# An antibody Fv against a plasmid maintenance killer protein

The target is a plasmid maintenance system killer protein from Bradyrhizobium, possibly a single domain of it. Its binding site combines an arginine-rich loop, a patch of strands carrying a tryptophan, and the C-terminal tail.

Target sequence: MNTFADERTEDVFHGRHRTDVPESVARRAARQIDILLAAARLEDCRIAGRGRIAKRRNTAPPTFCCNTEGQWWITFQWQLEKAVNIALEDTG

Starting Fv: VH: EVQLVESGGGLVQPGGSLRLSCAASEFTISKYGMSWVRQAPGKGLEWVSVILESEDIYYADSVKGRFTISRDNSKNTLYLQMNSLRAEDTGVYYCARESFNRFNYWGQGTLVTVSS VL: DIQMTQSPSSLSASVGDRVTITCQASQDDDSFLNWYQQKPGKAPKLLIFDVDLLQTGVPSRFSASGSGTDFTFTISSLQPEDIATYYCHQSTDDSSTFGQGTRLEIK

Computed backbone of the complex, before any changes:
Amino acid sequence: MNTFADERTEDVFHGRHRTDVPESVARRAARQIDILLAAARLEDCRIAGRGRIAKRRNTAPPTFCCNTEGQWWITFQWQLEKAVNIALEDTG
Amino acid sequence: EVQLVESGGGLVQPGGSLRLSCAASEFTISKYGMSWVRQAPGKGLEWVSVILESEDIYYADSVKGRFTISRDNSKNTLYLQMNSLRAEDTGVYYCARESFNRFNYWGQGTLVTVSS
Amino acid sequence: DIQMTQSPSSLSASVGDRVTITCQASQDDDSFLNWYQQKPGKAPKLLIFDVDLLQTGVPSRFSASGSGTDFTFTISSLQPEDIATYYCHQSTDDSSTFGQGTRLEIK
Repeated sequence: MNTFADERTEDVFHGRHRTDVPESVARRAARQIDILLAAARLEDCRIAGRGRIAKRRNTAPPTFCCNTEGQWWITFQWQLEKAVNIALEDTG
Repeated sequence: EVQLVESGGGLVQPGGSLRLSCAASEFTISKYGMSWVRQAPGKGLEWVSVILESEDIYYADSVKGRFTISRDNSKNTLYLQMNSLRAEDTGVYYCARESFNRFNYWGQGTLVTVSS
Repeated sequence: DIQMTQSPSSLSASVGDRVTITCQASQDDDSFLNWYQQKPGKAPKLLIFDVDLLQTGVPSRFSASGSGTDFTFTISSLQPEDIATYYCHQSTDDSSTFGQGTRLEIK
């Protein structure tokens, strides 16, 4: 199981420059990912979503999401008591 | 720009069949959930069916067993096969793209009229 | 399945008025709750998603809030171009449901 779903998300978390992600989105996403990686329980992930974590419908394994900014979302799965496959997505 | 264009509507007798198409442009149809939403004259919106990016398919109870949703990825086109049509199926049929449980793009609709 | 009940079914208001529409879901499901505008003869347009997030390009006079089963949509200062029918919407794993709609007129 990978911590990040893709290179873009990993770059954003580590503060590496991306031309395909607005700077404000990158800063917010990095903070949200910090919270997700520090979470001990799934319900602790609500802090990244400001009290709200939504479940993306009909996903297996269950995929959770929280809004970063506008149409930008972070998705993740909860496995082995940690957030995995974290992705920053532009949902258009 | 993202566009969805429905076609195939028309006048059909009760018990008849009709196939609707929705041609998509500027995005790959298989990467999104795609839904049909209908609206009877002067009435509200009613969700009909979805095919998700996972290929899972769901129907409203009112159309189960009579309607079949499908898509042809090589043509980037969504379909709705409607069989055993009833008067209450009359309405404008919209094609809608779903992203994170919301319909962020809609076509302009195609009219289906079921009457004698 | 979740049922969505909007109130009121219709209303008339003057330009500049604050307009409030409510939506009640039959179950608390932590599902996304969205709001759409449909102008006469047009396809619906997404205004608000995930309870209170404004779609890009939507004027700031539109807002929404809610939690659990009770949700509210507000136009802070009604404009003539806001004549439309407004729908709330929620999806579950296997279905999607709209409220019955609220028809808004300018008097």

Every structure and binding effect described here is a computational prediction, with no measurement behind it. The prefixes H: and L: mark the antibody's heavy and light chains, each numbered sequentially, and unprefixed residues belong to the target. Each variant is made from, and compared with, the working design, the best one so far.

## The arginine-rich loop and its surroundings

The mutation H:L52->F changes a CDR-H2 leucine that rests against N58. Compared with the starting design, it is predicted to enhance affinity, and it enters the working design. The phenylalanine reaches R57 as well as N58, while H:S54 gains a hydrogen bond to N58. A flat ring probably covers more of this loop than a branched side chain can.

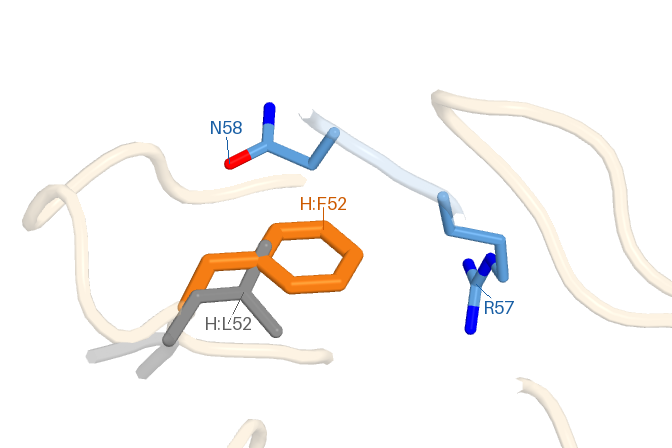
H:L52->F beside R57 and N58, with the old side chain in gray, the new one in orange and target residues in blue. The close-ups each come from a single predicted structure, whose polar contacts are dashed; only those that persist from model to model count as bonds in the text.

In L:S31->Y + L:V51->A, the CDR-L1 serine has no steady target contact, and the CDR-L2 valine lies against R52. The variant is a better predicted binder than the working design, and both mutations are kept. The tyrosine lies along K55 and R57, L:D30 gains a backbone hydrogen bond with K55, and the alanine gives up the R52 contact. Aromatic rings suit the long stems of lysine and arginine, which may explain the gain, though neither mutation is tested alone.

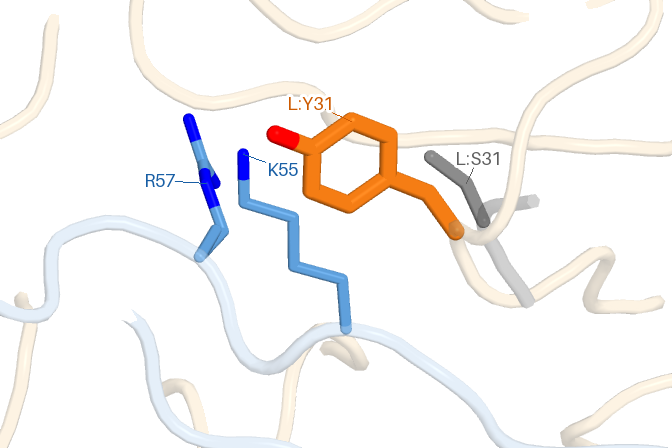
L:S31->Y with K55 and R57.

The variant H:S54->N + H:R102->Y + L:F32->I + L:T92->K touches four loops. Beforehand, H:S54 hydrogen-bonds to N58 and H:R102 to T91, L:F32 covers A54, C65 and W73, and the backbone of L:T92 bonds to R57. The model reports improved binding, and all four are carried forward. H:Y102 keeps the bond to T91 and adds both packing and a hydrogen bond with W73. H:N54 and L:I32 only graze the target, and L:K92 retains the backbone bond. The tyrosine may take over at W73 from the lost phenylalanine, but its share of the gain cannot be separated.

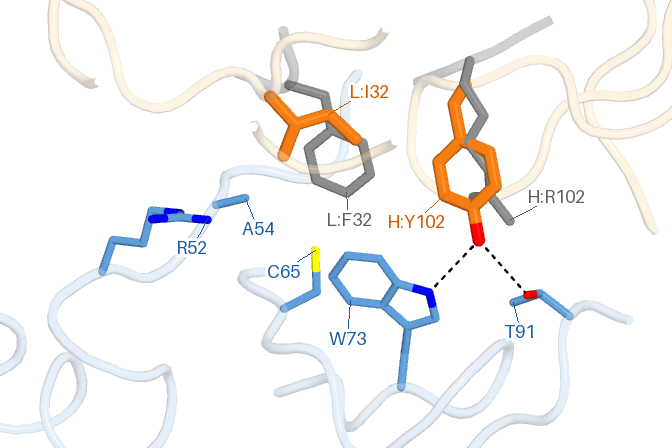
H:R102->Y and L:F32->I among R52, A54, C65, W73 and T91.

L:D93->I replaces a CDR-L3 aspartate that hydrogen-bonds to the backbone of N58. The prediction marks this as a worse binder, and the aspartate stays. Isoleucine merely brushes R57 and N58, and H:D56 also loses its bond to N58. A nonpolar side chain cannot satisfy a backbone polar group, and it seems to find little packing in exchange.

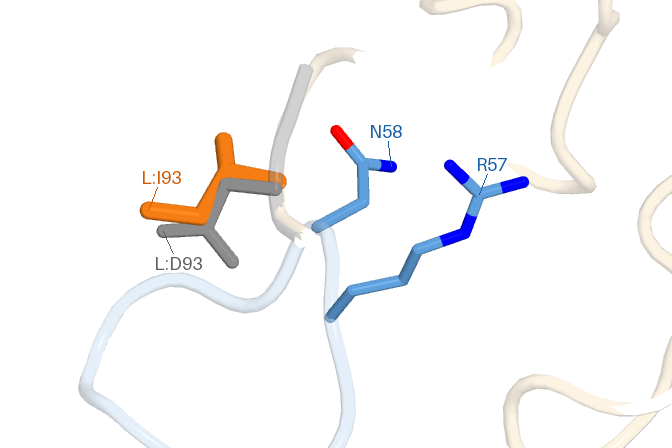
L:D93->I next to R57 and N58.

H:F52->W enlarges the ring that sits on R57 and N58. It is predicted to reduce affinity sharply and is set aside. Tryptophan touches the same two residues, but L:Y31 loses contact with R57, L:D30 with K55, and H:S99 with the T91 backbone. Taken with the leucine result, this suggests a space that fits one ring, where a double ring disturbs the neighboring contacts.

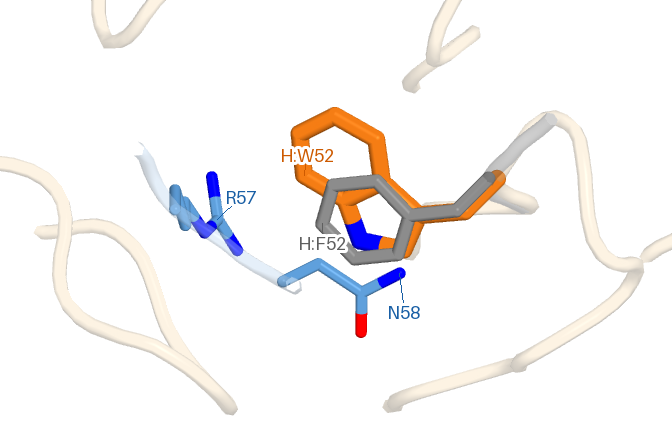
H:F52->W against R57 and N58.

L:S91->K alters a small CDR-L3 residue in contact with R57. The variant is a far worse predicted binder than the working design and is dropped. The model cannot place the complex reliably, so there are no new contacts to read. A long, positive side chain would plausibly both crowd and repel R57.

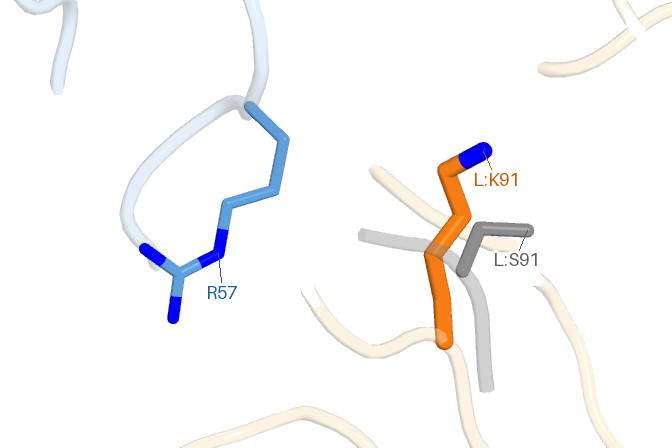
L:S91->K and R57.

## The surface around W73

H:F100->I changes a CDR-H3 ring that spans R56, C65, W73, T75, E89 and T91. The calculation gives improved binding, and the isoleucine joins the working design. It touches only R56, C65 and W73. Nearby, H:Y102 trades its bond to T91 for packing on Q71, and L:I32 settles against A54. The smaller side chain may let its neighbors seat better, although the contacts alone do not explain the gain.

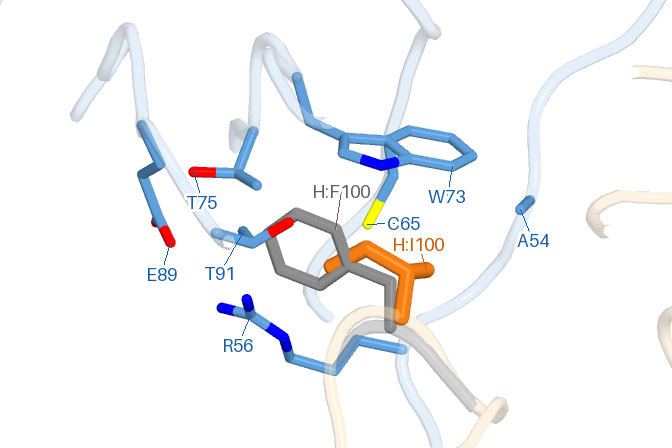
H:F100->I with R56, C65, W73 and the surrounding A54, T75, E89 and T91.

L:Q55->H exchanges a CDR-L2 glutamine that hydrogen-bonds to Q71. Binding is expected to be about the same, so the glutamine remains. Histidine makes a bond to Q71 too, suggesting that one polar partner serves as well as the other.

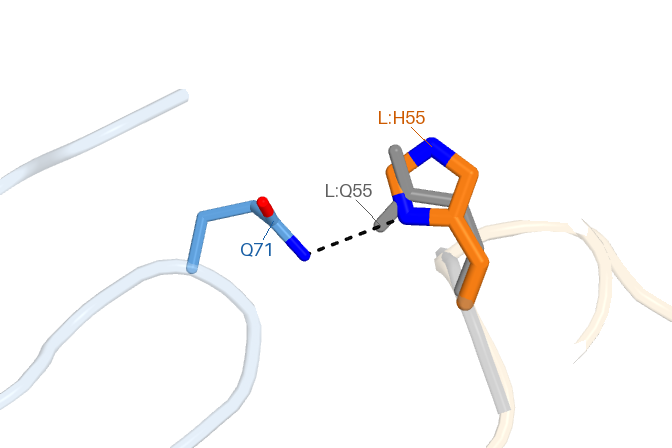
L:Q55->H beside Q71.

In L:F49->Q + L:S96->Q, the framework phenylalanine leans on W73, and the CDR-L3 serine hardly reaches R57. The pair is predicted to weaken binding greatly, and neither mutation is kept. The glutamines retain those respective contacts, but H:I100 leaves R56 and H:Y102 leaves Q71. An amide may be a poorer partner for tryptophan than a ring, or the longer residue at L:96 may crowd the interface. This variant cannot distinguish the two.

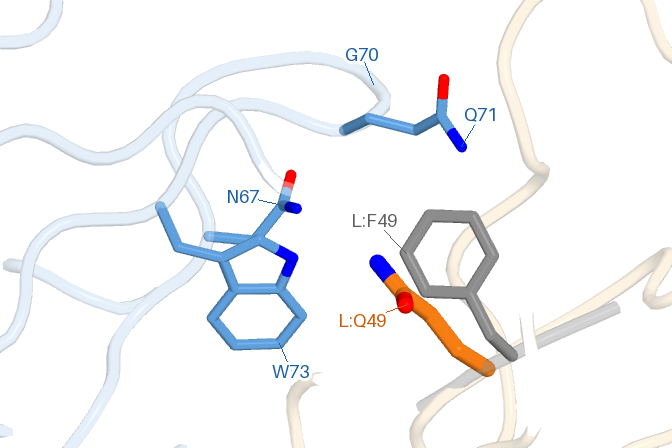
L:F49->Q near N67, G70, Q71 and W73.

L:D50->A removes a CDR-L2 carboxylate from a residue that forms a salt bridge and a backbone hydrogen bond with R52 and also touches W73. The variant is about as good a predicted binder as the working design, which keeps its aspartate. Alanine retains only the W73 contact. The salt bridge apparently adds little, perhaps because pairing the charges only just repays the cost of taking them out of water.

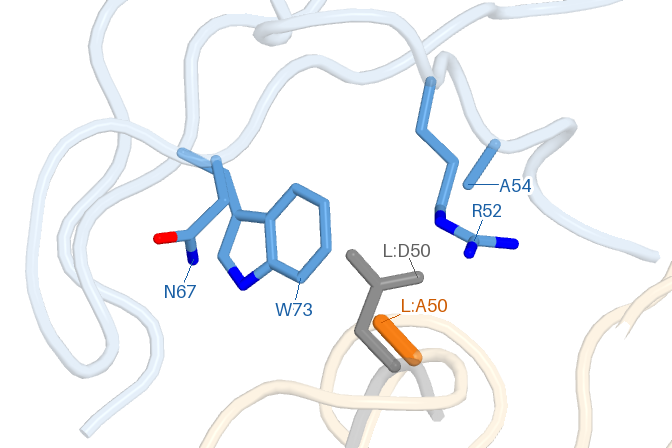
L:D50->A with R52, A54, N67 and W73.

## R57, Q71 and the tail

H:S35->Y + H:R97->S pairs a CDR-H1 serine at the fringe of R57 with a CDR-H3 arginine bonded to the T91 backbone. The model indicates severely impaired binding, and the pair is discarded. The tyrosine gains a hydrogen bond to R57, but H:S97 has no steady contact, and CDR-H3 also loses the links from H:S99 to T91, H:I100 to R56 and H:Y102 to Q71. Either the added bulk or the missing arginine could be unsettling this loop.

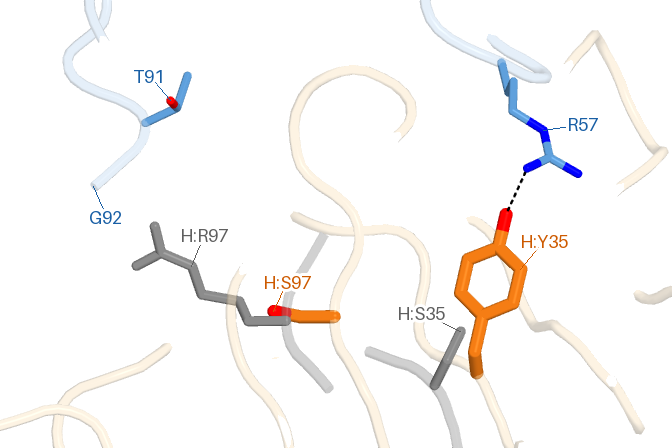
H:S35->Y and H:R97->S with R57, T91 and G92.

L:S91->P revisits the CDR-L3 serine that contacts R57. The prediction is a roughly neutral change, and the serine is retained. Proline only skims R57, and L:I32 slips off A54. Given the lysine result, this position seems to need a compact, uncharged residue more than it needs a hydroxyl.

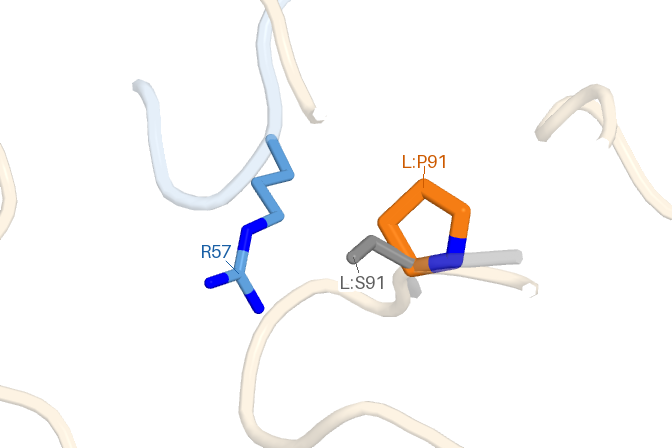
L:S91->P next to R57.

L:Q55->N shortens the side chain that hydrogen-bonds to Q71. It is predicted to leave affinity about unchanged and is not adopted. Asparagine still makes the bond, and H:N101 gains contact with R56. With three polar residues performing alike, exact length and shape appear unimportant here.

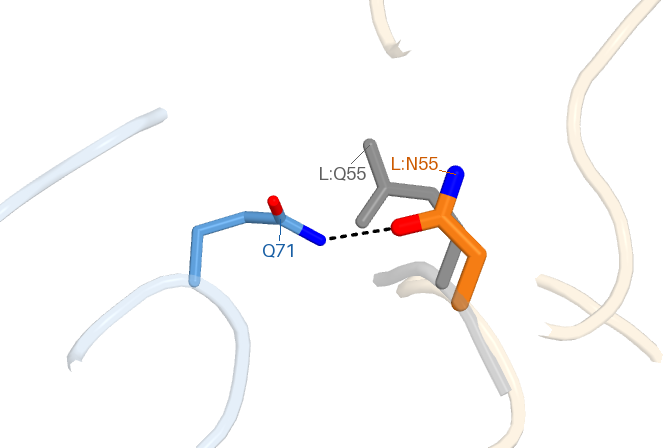
L:Q55->N beside Q71.

In H:Y105->A + L:S96->E, the CDR-H3 tyrosine rests on G92, and the serine is only marginally in touch with R57. The variant is a much poorer predicted binder than the working design and goes no further. The glutamate forms a salt bridge with R57, but the alanine has no steady contact, and H:Y102, H:N104 and L:Q55 all lose interactions with Q71. The missing ring may have supported that region. However, both variants that lengthen L:S96 fare badly in the model, so crowding there is also possible.

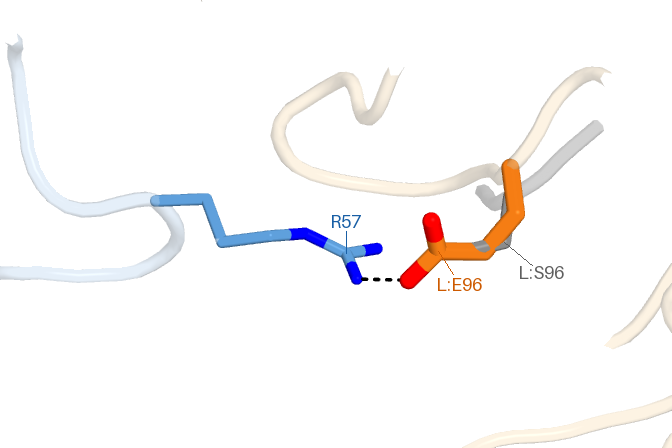
L:S96->E with R57.

The variant H:E55->G + H:I100->F + H:Y102->K + L:K92->Y starts from a glutamate with no steady target contact, an isoleucine on R56, C65 and W73, a tyrosine bonded to and packed against Q71 and W73, and a lysine whose backbone bonds to R57. Computed binding is impaired, and none of the four is kept. H:G55 stays clear of the target, L:Y92 keeps the backbone bond, and H:F100 regains its wider footprint. H:K102 only grazes W73 and T91. Losing the tyrosine and restoring the less favored phenylalanine are both plausible causes.

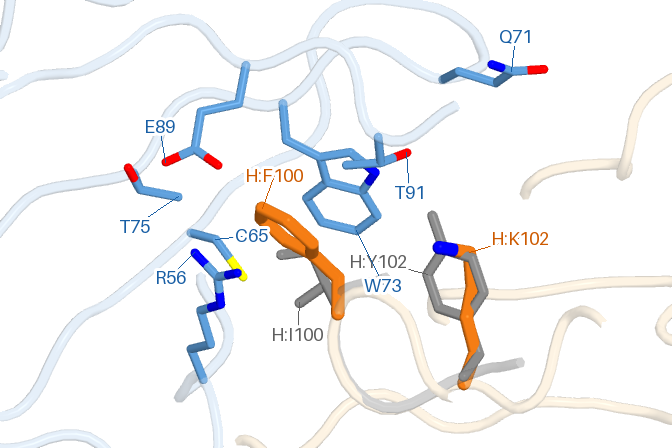
H:I100->F and H:Y102->K among R56, C65, Q71, W73, T75, E89 and T91.

H:E98->L replaces the CDR-H3 glutamate that forms a salt bridge with R57. A weaker binder is expected, so the glutamate stays. Leucine packs against R57, and H:I100 gains a backbone bond to it, but H:N101 loses its bonds to the K55 and R57 backbone, and L:K92 its bond to R57. The charge pair probably holds this arginine in position for its other partners.

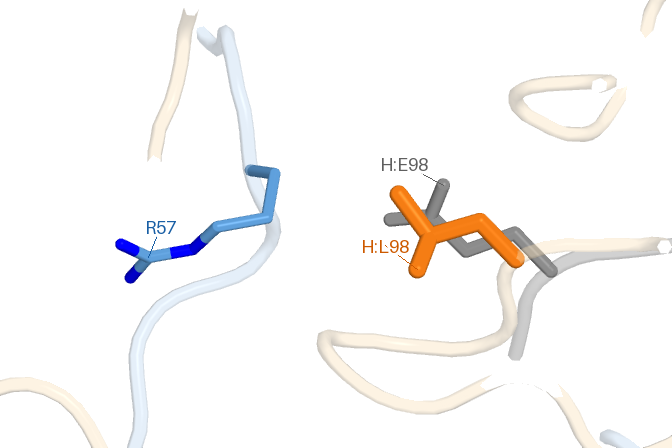
H:E98->L against R57.

## The edge at N67

L:L53->F puts a ring in place of the CDR-L2 leucine that contacts N67. It is predicted to lower affinity, and the leucine is retained. Phenylalanine still touches only N67, while H:Y102 loses its packing on Q71 and L:I32 on A54. The extra bulk seems to shift the interface without finding a new partner.

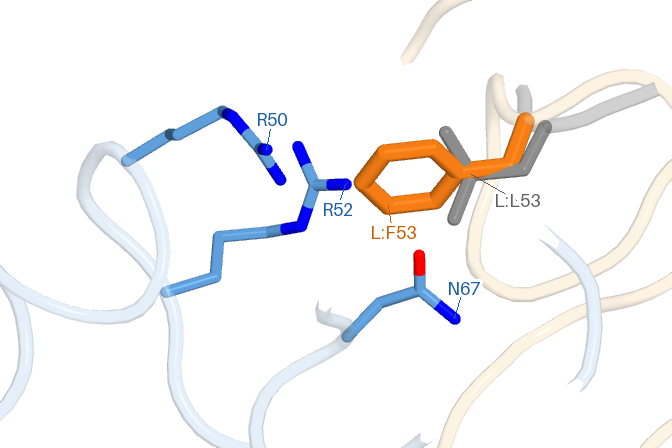
L:L53->F near R50, R52 and N67.

## What the target wants

The best design overall is the one reached with H:F100->I. It carries H:L52->F + H:S54->N + H:F100->I + H:R102->Y + L:S31->Y + L:F32->I + L:V51->A + L:T92->K. It is predicted to bind far better than the starting Fv, and its interface is modelled with confidence.

Final Fv: VH: EVQLVESGGGLVQPGGSLRLSCAASEFTISKYGMSWVRQAPGKGLEWVSVIFENEDIYYADSVKGRFTISRDNSKNTLYLQMNSLRAEDTGVYYCARESINYFNYWGQGTLVTVSS VL: DIQMTQSPSSLSASVGDRVTITCQASQDDDYILNWYQQKPGKAPKLLIFDADLLQTGVPSRFSASGSGTDFTFTISSLQPEDIATYYCHQSKDDSSTFGQGTRLEIK

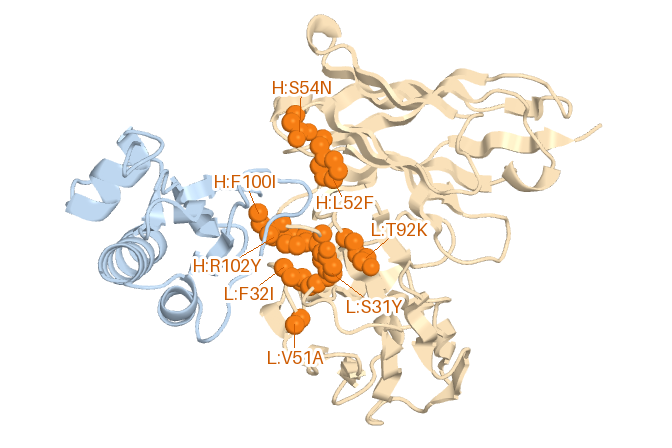
The final complex, with the target in pale blue, the binder in pale orange and side chains that differ from the start as orange spheres.

The predictions favor a close, partly acidic fit around R57 and N58: glutamate at H:98 for the salt bridge, aspartate at L:93 for the target's backbone, a single ring at H:52, and a compact, uncharged residue at L:91. Around W73, they prefer isoleucine to phenylalanine at H:100. They also support tyrosine at H:102, phenylalanine at L:49, and H:R97 and H:Y105 along the tail, though that evidence comes only from combined mutations. L:55 accepts several polar partners for Q71, and the salt bridge from L:50 to R52 appears dispensable.

The predictions argue against lysine at L:91, nonpolar replacements at H:98 or L:93, tryptophan at H:52 and phenylalanine at L:53, and, less certainly, against enlarging H:S35 or L:S96. On this modelled surface, a new contact is seldom worth having if it displaces those around it.